Interviewer: An aspartate on a target helix meets the exposed backbone at the start of the binder's first helix. The target is the CD-NTase-associated protein 12/Pycsar effector protein TIR domain-containing protein from Neisseria, possibly just one domain of it.

Its sequence is: MGLDIFEEINNAILDLQSSELQTFEWSLKRLNELLNDEVLKVHNDELTENLNLEKLLEDSSNTGGSFVGSSKLLLPTDMKERLGYIILLVNWLSNDTNEVLDFCHHYFYSGNKIIAGIHSFNRQVLIPFARDYKNYITRKGANMEVKSSSIVSNNVFIVHGRDDLLKVEVARLIEKLGLSAIILHEQPNSGKTIIEKIEEYTNVGFGIVLYTPCDIGGQKLSNLDTDLKPRARQNVVFEHGYLIGKLGRNKVCALVKEEVEFPSDISGVVYQKVDDAGGWKLKLAIELKQAGYSIDLNILC

The starting 81-residue minibinder is: DRRIFADLFELIREFRNGSLLEFERQLELFVDRQERRFERRLRRRGLSEREIRREMDEFRDFMRNLFDDTIEYWEDFQRRR

Modelled complex:
């Protein structure tokens, strides 16, 4: 996906601030391109859905008295609606640059130079948007988890089958990243399942499920080795689903060793292959960082 | 509803191949048209003569700045041709 999209948005807005009549169009179109990046689409669709830019502009035009700078652009005070309208404004203005100067002069009059109206609009609307939009999107990513009770934790569950080596490697990585690994075992003679153990912990923020080839499935017939398929234990599959329900989908990552068969009905689940070169370690650290953990990726070098 | 800049850039495009003197003349006519149009709009709103004078003074100041900036822009546009 390239560089930090929010930094690119901020740079486009700064370029617009230094623009001239011959150059403002390019900066504005660049900003619109960045706002239409696929990585932002889900967020921007939500921000703009139920908004009516034409109605906003109509209402705003009715506030003015004189030609010069007397009208008020009626941007709402609600942050979600305000951000959505600014996205719509940028899209409209970038696609009809002949309207930009009249719009900016009508609502953001400066009185110095023709370009000053654009710079005033940028200063009053777009520069704050760059900050507020970034905060809204990043806070939403950190805070969109289900909040049934406040769970704040550096504790990370590791749910596994019989592969002791992989669980130790994963636990070592989690501890190296500065988090606390809680390894959950099924004990054949214990009175507690892994789900019961999970319920005893109220302070866990992330779960890692290890899908390893612990079972061999198939009917017992002579010379049917080609019909036998490795798969995870059925309990691991249930525990994976329980963790998703408890923590939220974006707080659970599955690590898959080799060609393990998994249920086809679990859609939207993130799986990471455990490769011999160790690339899964970096990918897992990235998943933790995206889930809101403070991760220094440099320690993996 | 007010398209001063859109109309201005149409004028610039229309006279792009003209001389500076020709463009300045056309820009003066454009300013006169915009001032007359604006004054008519103020009178339709029912403003007093004193209010109209005040609004027209502000508008003329704006149009003076517009004239100067437009000449600068047109000359830059010519240099890049």
């Amino acid at each position: 996906m390239g560089l930090d999209i929010f930094e690119e948005i901020n740079n486009a807005i700064l370029d617009l601030q230094s623009s001239e009549l011959q150059t403002f169009e390019w900066s504005l179109k660049r900003l619109n391109e960045l706002l239409n990046d696929e990585v932002l689409k889900v967020h921007n669709d939500e921000l703009t859905e139920n908004l009516n830019l034409e109605k906003l502009l109509e209402d705003s035009s009715n506030t003015g008295g004189s030609f010069v700078g007397s009208s008020k652009l009626l941007l709402p005070t609600d942050m979600k609606e305000r951000l959505g309208y600014i996205i719509l404004l940028v899209n409209w203005l970038s696609n009809d640059t002949n309207e930009v100067l009249d719009f900016c002069h009508h609502y953001f009059y400066s009185g110095n130079k023709i370009i000053a109206g654009i710079h005033s609009f940028n200063r009053q609307v777009l520069i704050p948007f760059a900050r507020d939009y970034k905060n809204y999107i990043t806070r939403k990513g950190a805070n969109m988890e289900v909040k049934s009770s406040s769970i704040v934790s550096n504790n990370v569950f590791i749910v596994h089958g019989r592969d002791d080596l992989l669980k130790v490697e994963v636990a070592r990585l989690i501890e190296k990243l500065g988090l606390s690994a809680i390894i959950l075992h099924e004990q054949p003679n214990s009175g507690k399942t892994i789900i019961e153990k999970i319920e005893e912990y109220t302070n866990v923020g992330f779960g890692i499920v290890l899908y390893t080839p612990c079972d061999i499935g198939g009917q017992k017939l002579s010379n049917l080795d080609t019909d036998l398929k490795p798969r995870a234990r059925q309990n691991v599959v249930f525990e994976h689903g329980y963790l998703i329900g408890k923590l939220g989908r974006n707080k659970v990552c599955a690590l898959v060793k080799e060609e393990v068969e998994f249920p086809s009905d679990i859609s939207g689940v993130v799986y990471q292959k455990v490769d011999d070169a160790g690339g899964w370690k970096l990918k897992l650290a990235i998943e933790l960082k995206q889930a809101g953990y403070s991760i220094d990726l440099n320690i993996l070098c | 509803d007010r398209r001063i800049f859109a109309d201005l850039f149409e004028l610039i495009r229309e006279f792009r191949n003209g001389s500076l003197l020709e463009f300045e003349r056309q820009l003066e006519l454009f300013v006169d048209r915009q001032e007359r149009r604006f004054e008519r709009r103020l009178r339709r709103r029912g403003l007093s003569e004193r209010e109209i004078r005040r609004e027209m003074d502000e508008f003329r100041d704006f149009m003076r700045n517009l004239f100067d900036d437009t000449i600068e822009y047109w000359e830059d546009f010519q240099r890049r041709r």

Designer: That aspartate is target D102. Every structure and binding change here is a computational prediction, not an observation.

Interviewer: The first trial makes binder replacements F5M, A6K and N65F. What happens?

Designer: Computed binding goes down. In the starting design, F5 lies against target L101, D102, H105 and I114, the backbones of F5 and A6 hydrogen-bond to D102, and N65 grazes target N112. The variant has no reliable pose, so losing the ring at position 5 is only one possible cause. The starting design remains the incumbent, our best so far.

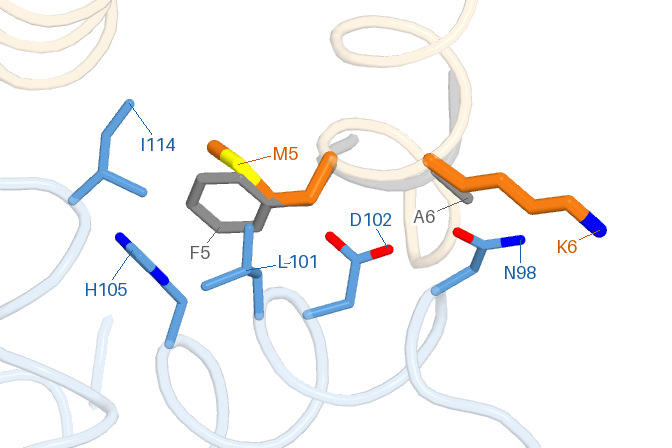
Binder F5M and A6K near target N98, L101, D102, H105 and I114, with old side chains gray, new ones orange and target residues blue. These views use one predicted model apiece and draw its polar contacts as dashes; the description keeps to bonds found in a majority of the models.

Interviewer: What about F5Y with D69Y?

Designer: The pair is predicted to be harmful and is dropped. D69, on helix 3, forms a salt bridge with target K113 and a hydrogen bond to the backbone of target I114. Tyrosine removes that charge, a plausible cost, though the new contacts are uncertain.

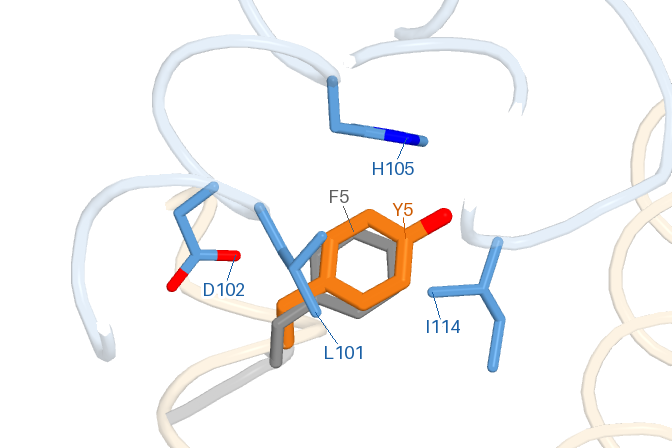
Binder F5Y beside target L101, D102, H105 and I114.

Interviewer: And F9L with L66I?

Designer: This comes out ahead in the prediction and becomes the incumbent. Position 9, on helix 1, still touches target L101, and position 66, on helix 3, still touches target I114. The new shapes may fit better, but the unchanged partners don't explain the gain.

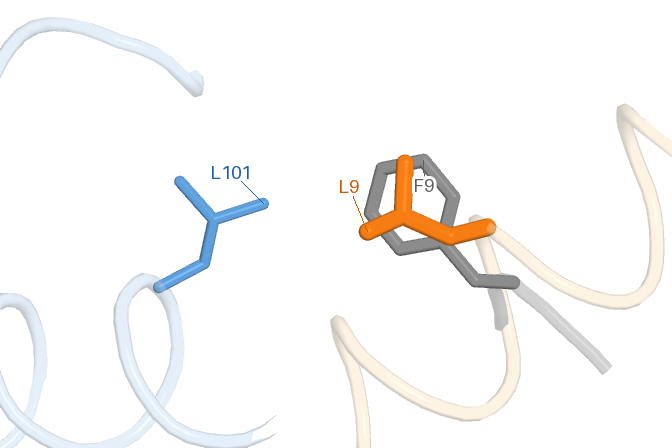
Binder F9L beside target L101.

Interviewer: How do E55D and T70Q fare?

Designer: The variant is expected to be a far weaker binder, so the incumbent stays. On helix 3, E55 only brushes target S66 and F67, and T70 brushes target I114. Such light contacts don't account for the drop, and the variant cannot be placed with confidence.

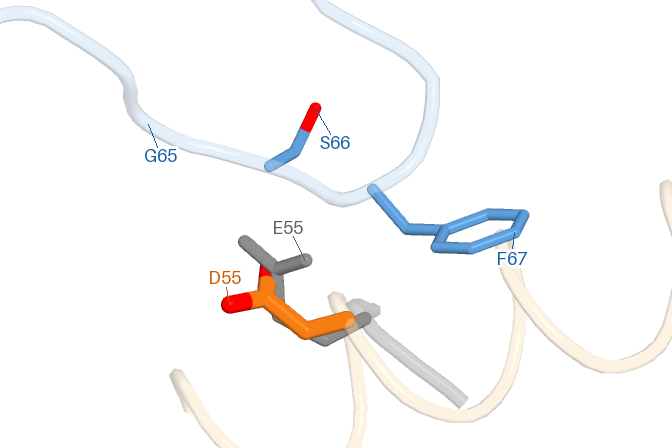
Binder E55D near target G65, S66 and F67.

Interviewer: What of R2K, F5Y and E55Q together?

Designer: They are predicted to be harmless, but bring no gain and aren't kept. Loop residue R2 rests on target F67 and hydrogen-bonds to target H106, whereas K2 merely skims target D102. Y5 keeps the contacts of F5, and Q55 has no steady partner.

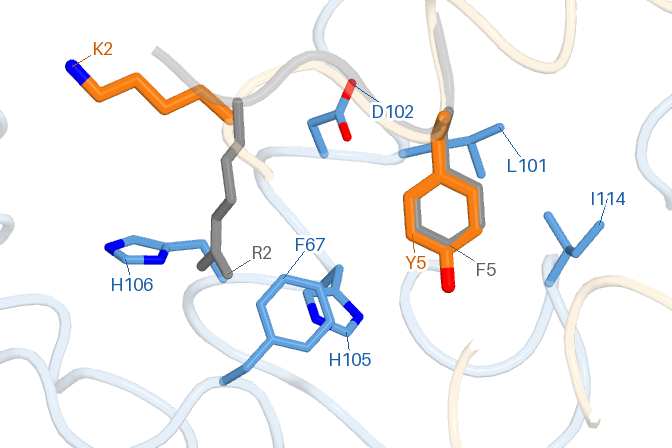
Binder F5Y and R2K with target F67, L101, D102, H105, H106 and I114.

Interviewer: And just R2K and F5Y?

Designer: That comes out behind the incumbent in the prediction and is discarded, with no dependable pose. It differs from the previous variant only at position 55, so glutamine appears preferable to glutamate in this background, for reasons the contacts don't reveal.

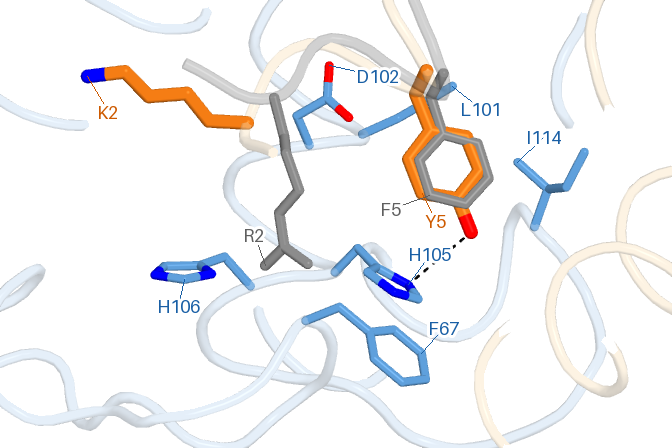
Binder F5Y and R2K near target F67, D102, H105 and H106.

Interviewer: What do I4F and D76E do?

Designer: Computed binding goes up, and both are kept. On helix 1, F4 retains the backbone bond to target D102 but loses isoleucine's contact with target F67. On helix 3, D76 has no steady partner in the incumbent, while E76 hydrogen-bonds to target Q22, perhaps through its longer reach. Elsewhere, binder E58 gains a bond to target S66, and salt bridges to target E99 and K113 disappear. Neither replacement can take sole credit.

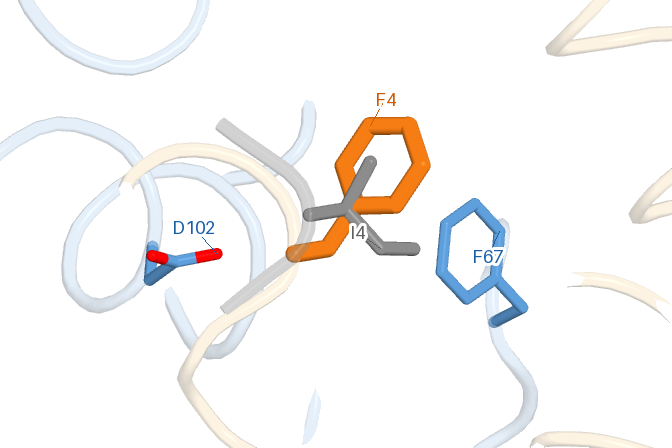
Binder I4F with target F67 and D102.

Interviewer: How about F5Y, F38E and E55Q?

Designer: The set is predicted to be helpful and gives a new incumbent. Y5 keeps the same neighbours as F5, and E38, on helix 2, lies against target F67 as F38 does. Q55 still touches target S66 but lacks the bond that E55 by now makes to the F67 backbone. These contacts offer no clear reason for the gain.

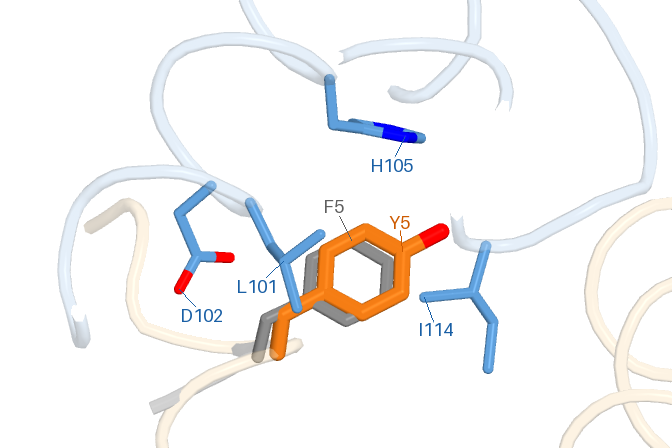
Binder F5Y among target L101, D102, H105 and I114.

Interviewer: What follows from R3K, Y5L and D69R?

Designer: Computed binding goes down sharply, and none is kept. No trustworthy pose emerges. Loop residue R3 hardly touches target D102, but leucine removes the ring beside target H105, and R69 puts a positive charge where aspartate pairs with target K113. Either could plausibly hurt.

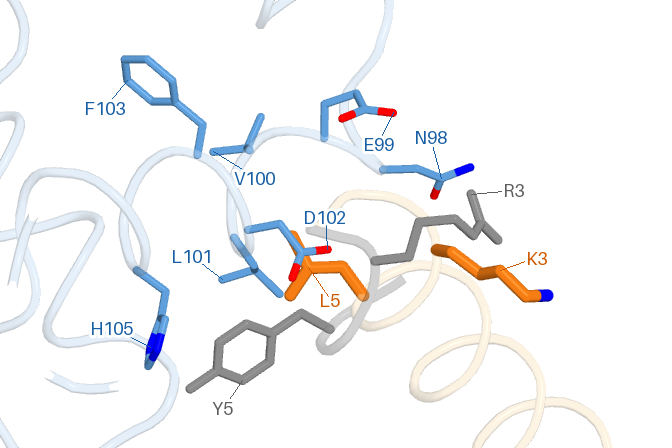
Binder Y5L and R3K, overlaid on the earlier design's pose, near target E99, L101, D102 and H105.

Interviewer: And R3H with Y5E?

Designer: This falls far behind in the prediction, so the incumbent stands. The variant's placement is unresolved. Glutamate would put a negative charge near target D102 and the hydrophobic L101 and I114, probably a poor substitute for a ring, although R3H may contribute.

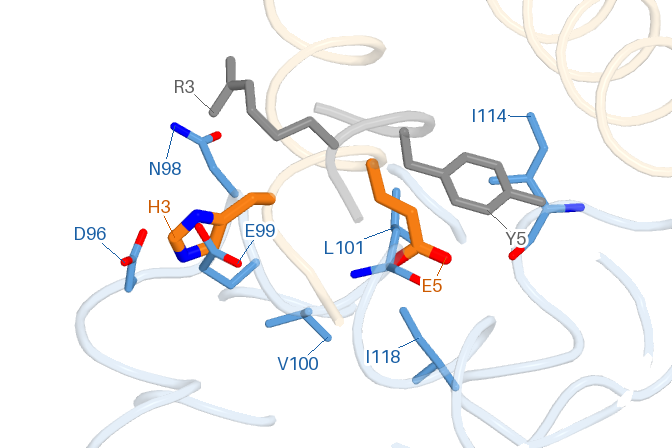
Binder Y5E and R3H, overlaid on the earlier design's pose, near target N98, E99, L101 and I114.

Interviewer: What about Q55E and Y73R?

Designer: Computed binding stays about level, and neither is adopted. E55 hydrogen-bonds to target S66, which Q55 simply touches. On helix 3, Y73 lies against target L21 and Q22, while R73 keeps only L21. Binder E58 loses its bond to S66 and packing grows elsewhere, so gains and losses may cancel.

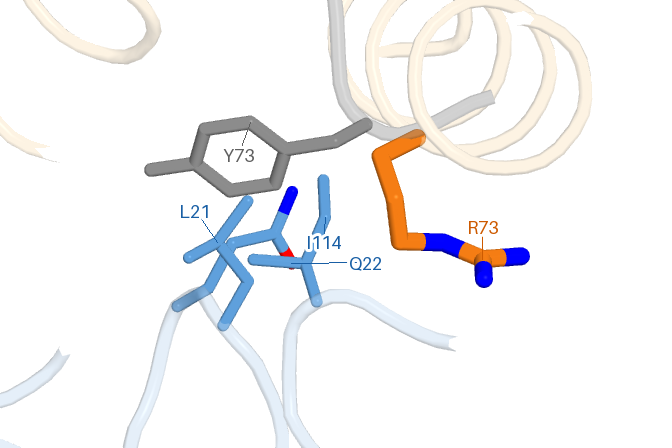
Binder Y73R with target L21, Q22 and I114.

Interviewer: How does the trial of E58R and F62W go?

Designer: It is expected to give a weaker binder and is set aside. On helix 3, R58 still touches target V68 but trades a bond to target S66 for one to the V68 backbone. Binder Q55 also loses S66. Like F62, W62 meets target F67, V68, H105 and Y109. The bulkier ring or the lost S66 contacts might be responsible.

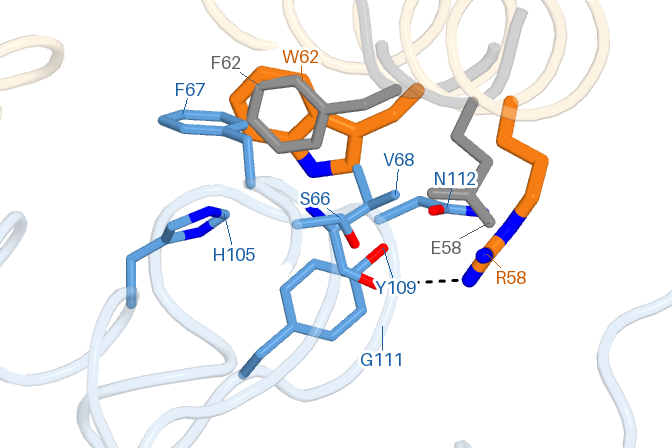
Binder F62W and E58R with target S66, F67, V68, H105 and Y109.

Interviewer: And L9M with N65G?

Designer: The pair comes out ahead in the prediction and is carried forward. M9 keeps leucine's contact with target L101 and also reaches target I114, suggesting that a long, flexible side chain suits this hydrophobic patch. G65, like N65, only grazes target N112, but binder F62 and I66 now settle against that residue, perhaps because glycine leaves room. Binder Q55 and E58 lose target S66, and binder D69 stops packing against I114.

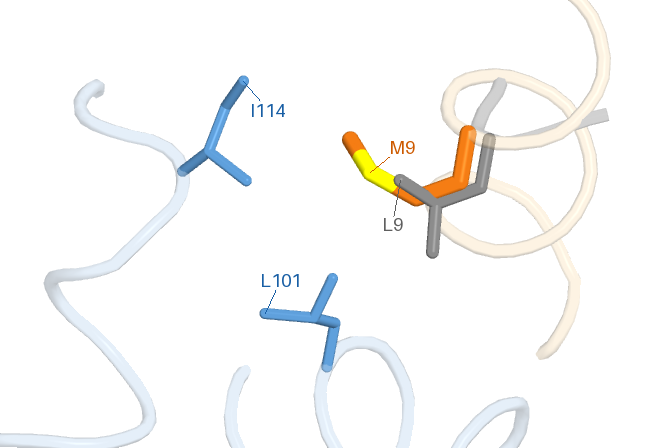
Binder L9M beside target L101 and I114.

Interviewer: What do R3G, A6V and I71V change?

Designer: Together they are predicted to be harmless, with no advantage over the incumbent, which stays. Position 3 still skims target D102. V6 keeps the backbone bond to D102 and adds contact with target N98, while position 71, on helix 3, has no steady partner either way. Contacts with target S66 and F67 return elsewhere without a computed benefit.

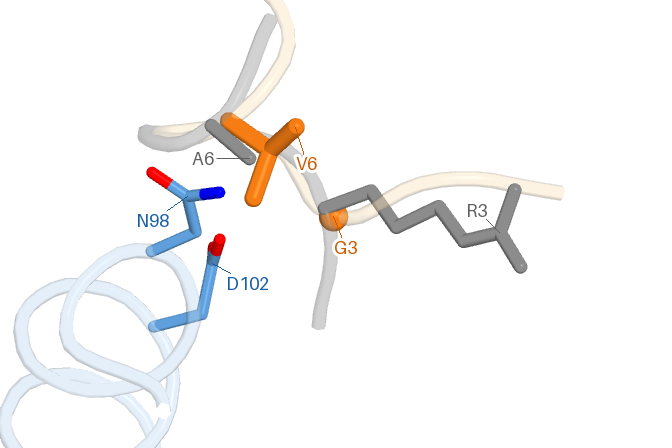
Binder A6V and R3G near target N98 and D102.

Interviewer: Which design is best overall?

Designer: The one carrying I4F, F5Y, F9M, F38E, E55Q, N65G, L66I and D76E. It is expected to be a far stronger binder than the start, and its interface is modelled with confidence.

Its sequence is: DRRFYADLMELIREFRNGSLLEFERQLELFVDRQERREERRLRRRGLSEREIRRQMDEFRDFMRGIFDDTIEYWEEFQRRR

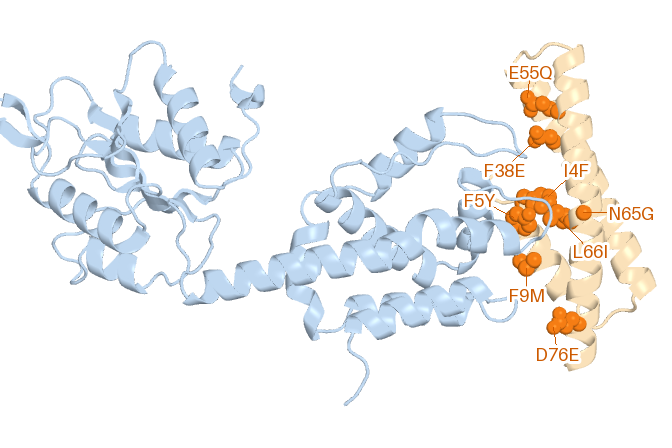
The final complex, with the target pale blue, the binder pale orange and side chains that differ from the start as orange spheres.

Interviewer: So what does this target want from a binder?

Designer: On helix 1, the predictions favor backbone bonds from positions 4 to 6 to target D102, an aromatic ring at 5 against target L101, H105 and I114, and aliphatic side chains at 8 and 9. In the final model, binder F4 and F59 both touch target F67.

On helix 3, they favor phenylalanine at 62 against the target's loops and H105, with glycine at 65 and isoleucine at 66 near target N112. They also favor aspartate at 69 beside target K113 and glutamate at 76 reaching target Q22.

They disfavor combinations that remove the ring at 5, replace the aspartate at 69, or pair E55D with T70Q, E58R with F62W, or R2K with F5Y while E55 remains. Because the replacements come in groups, most single-position preferences are inferences.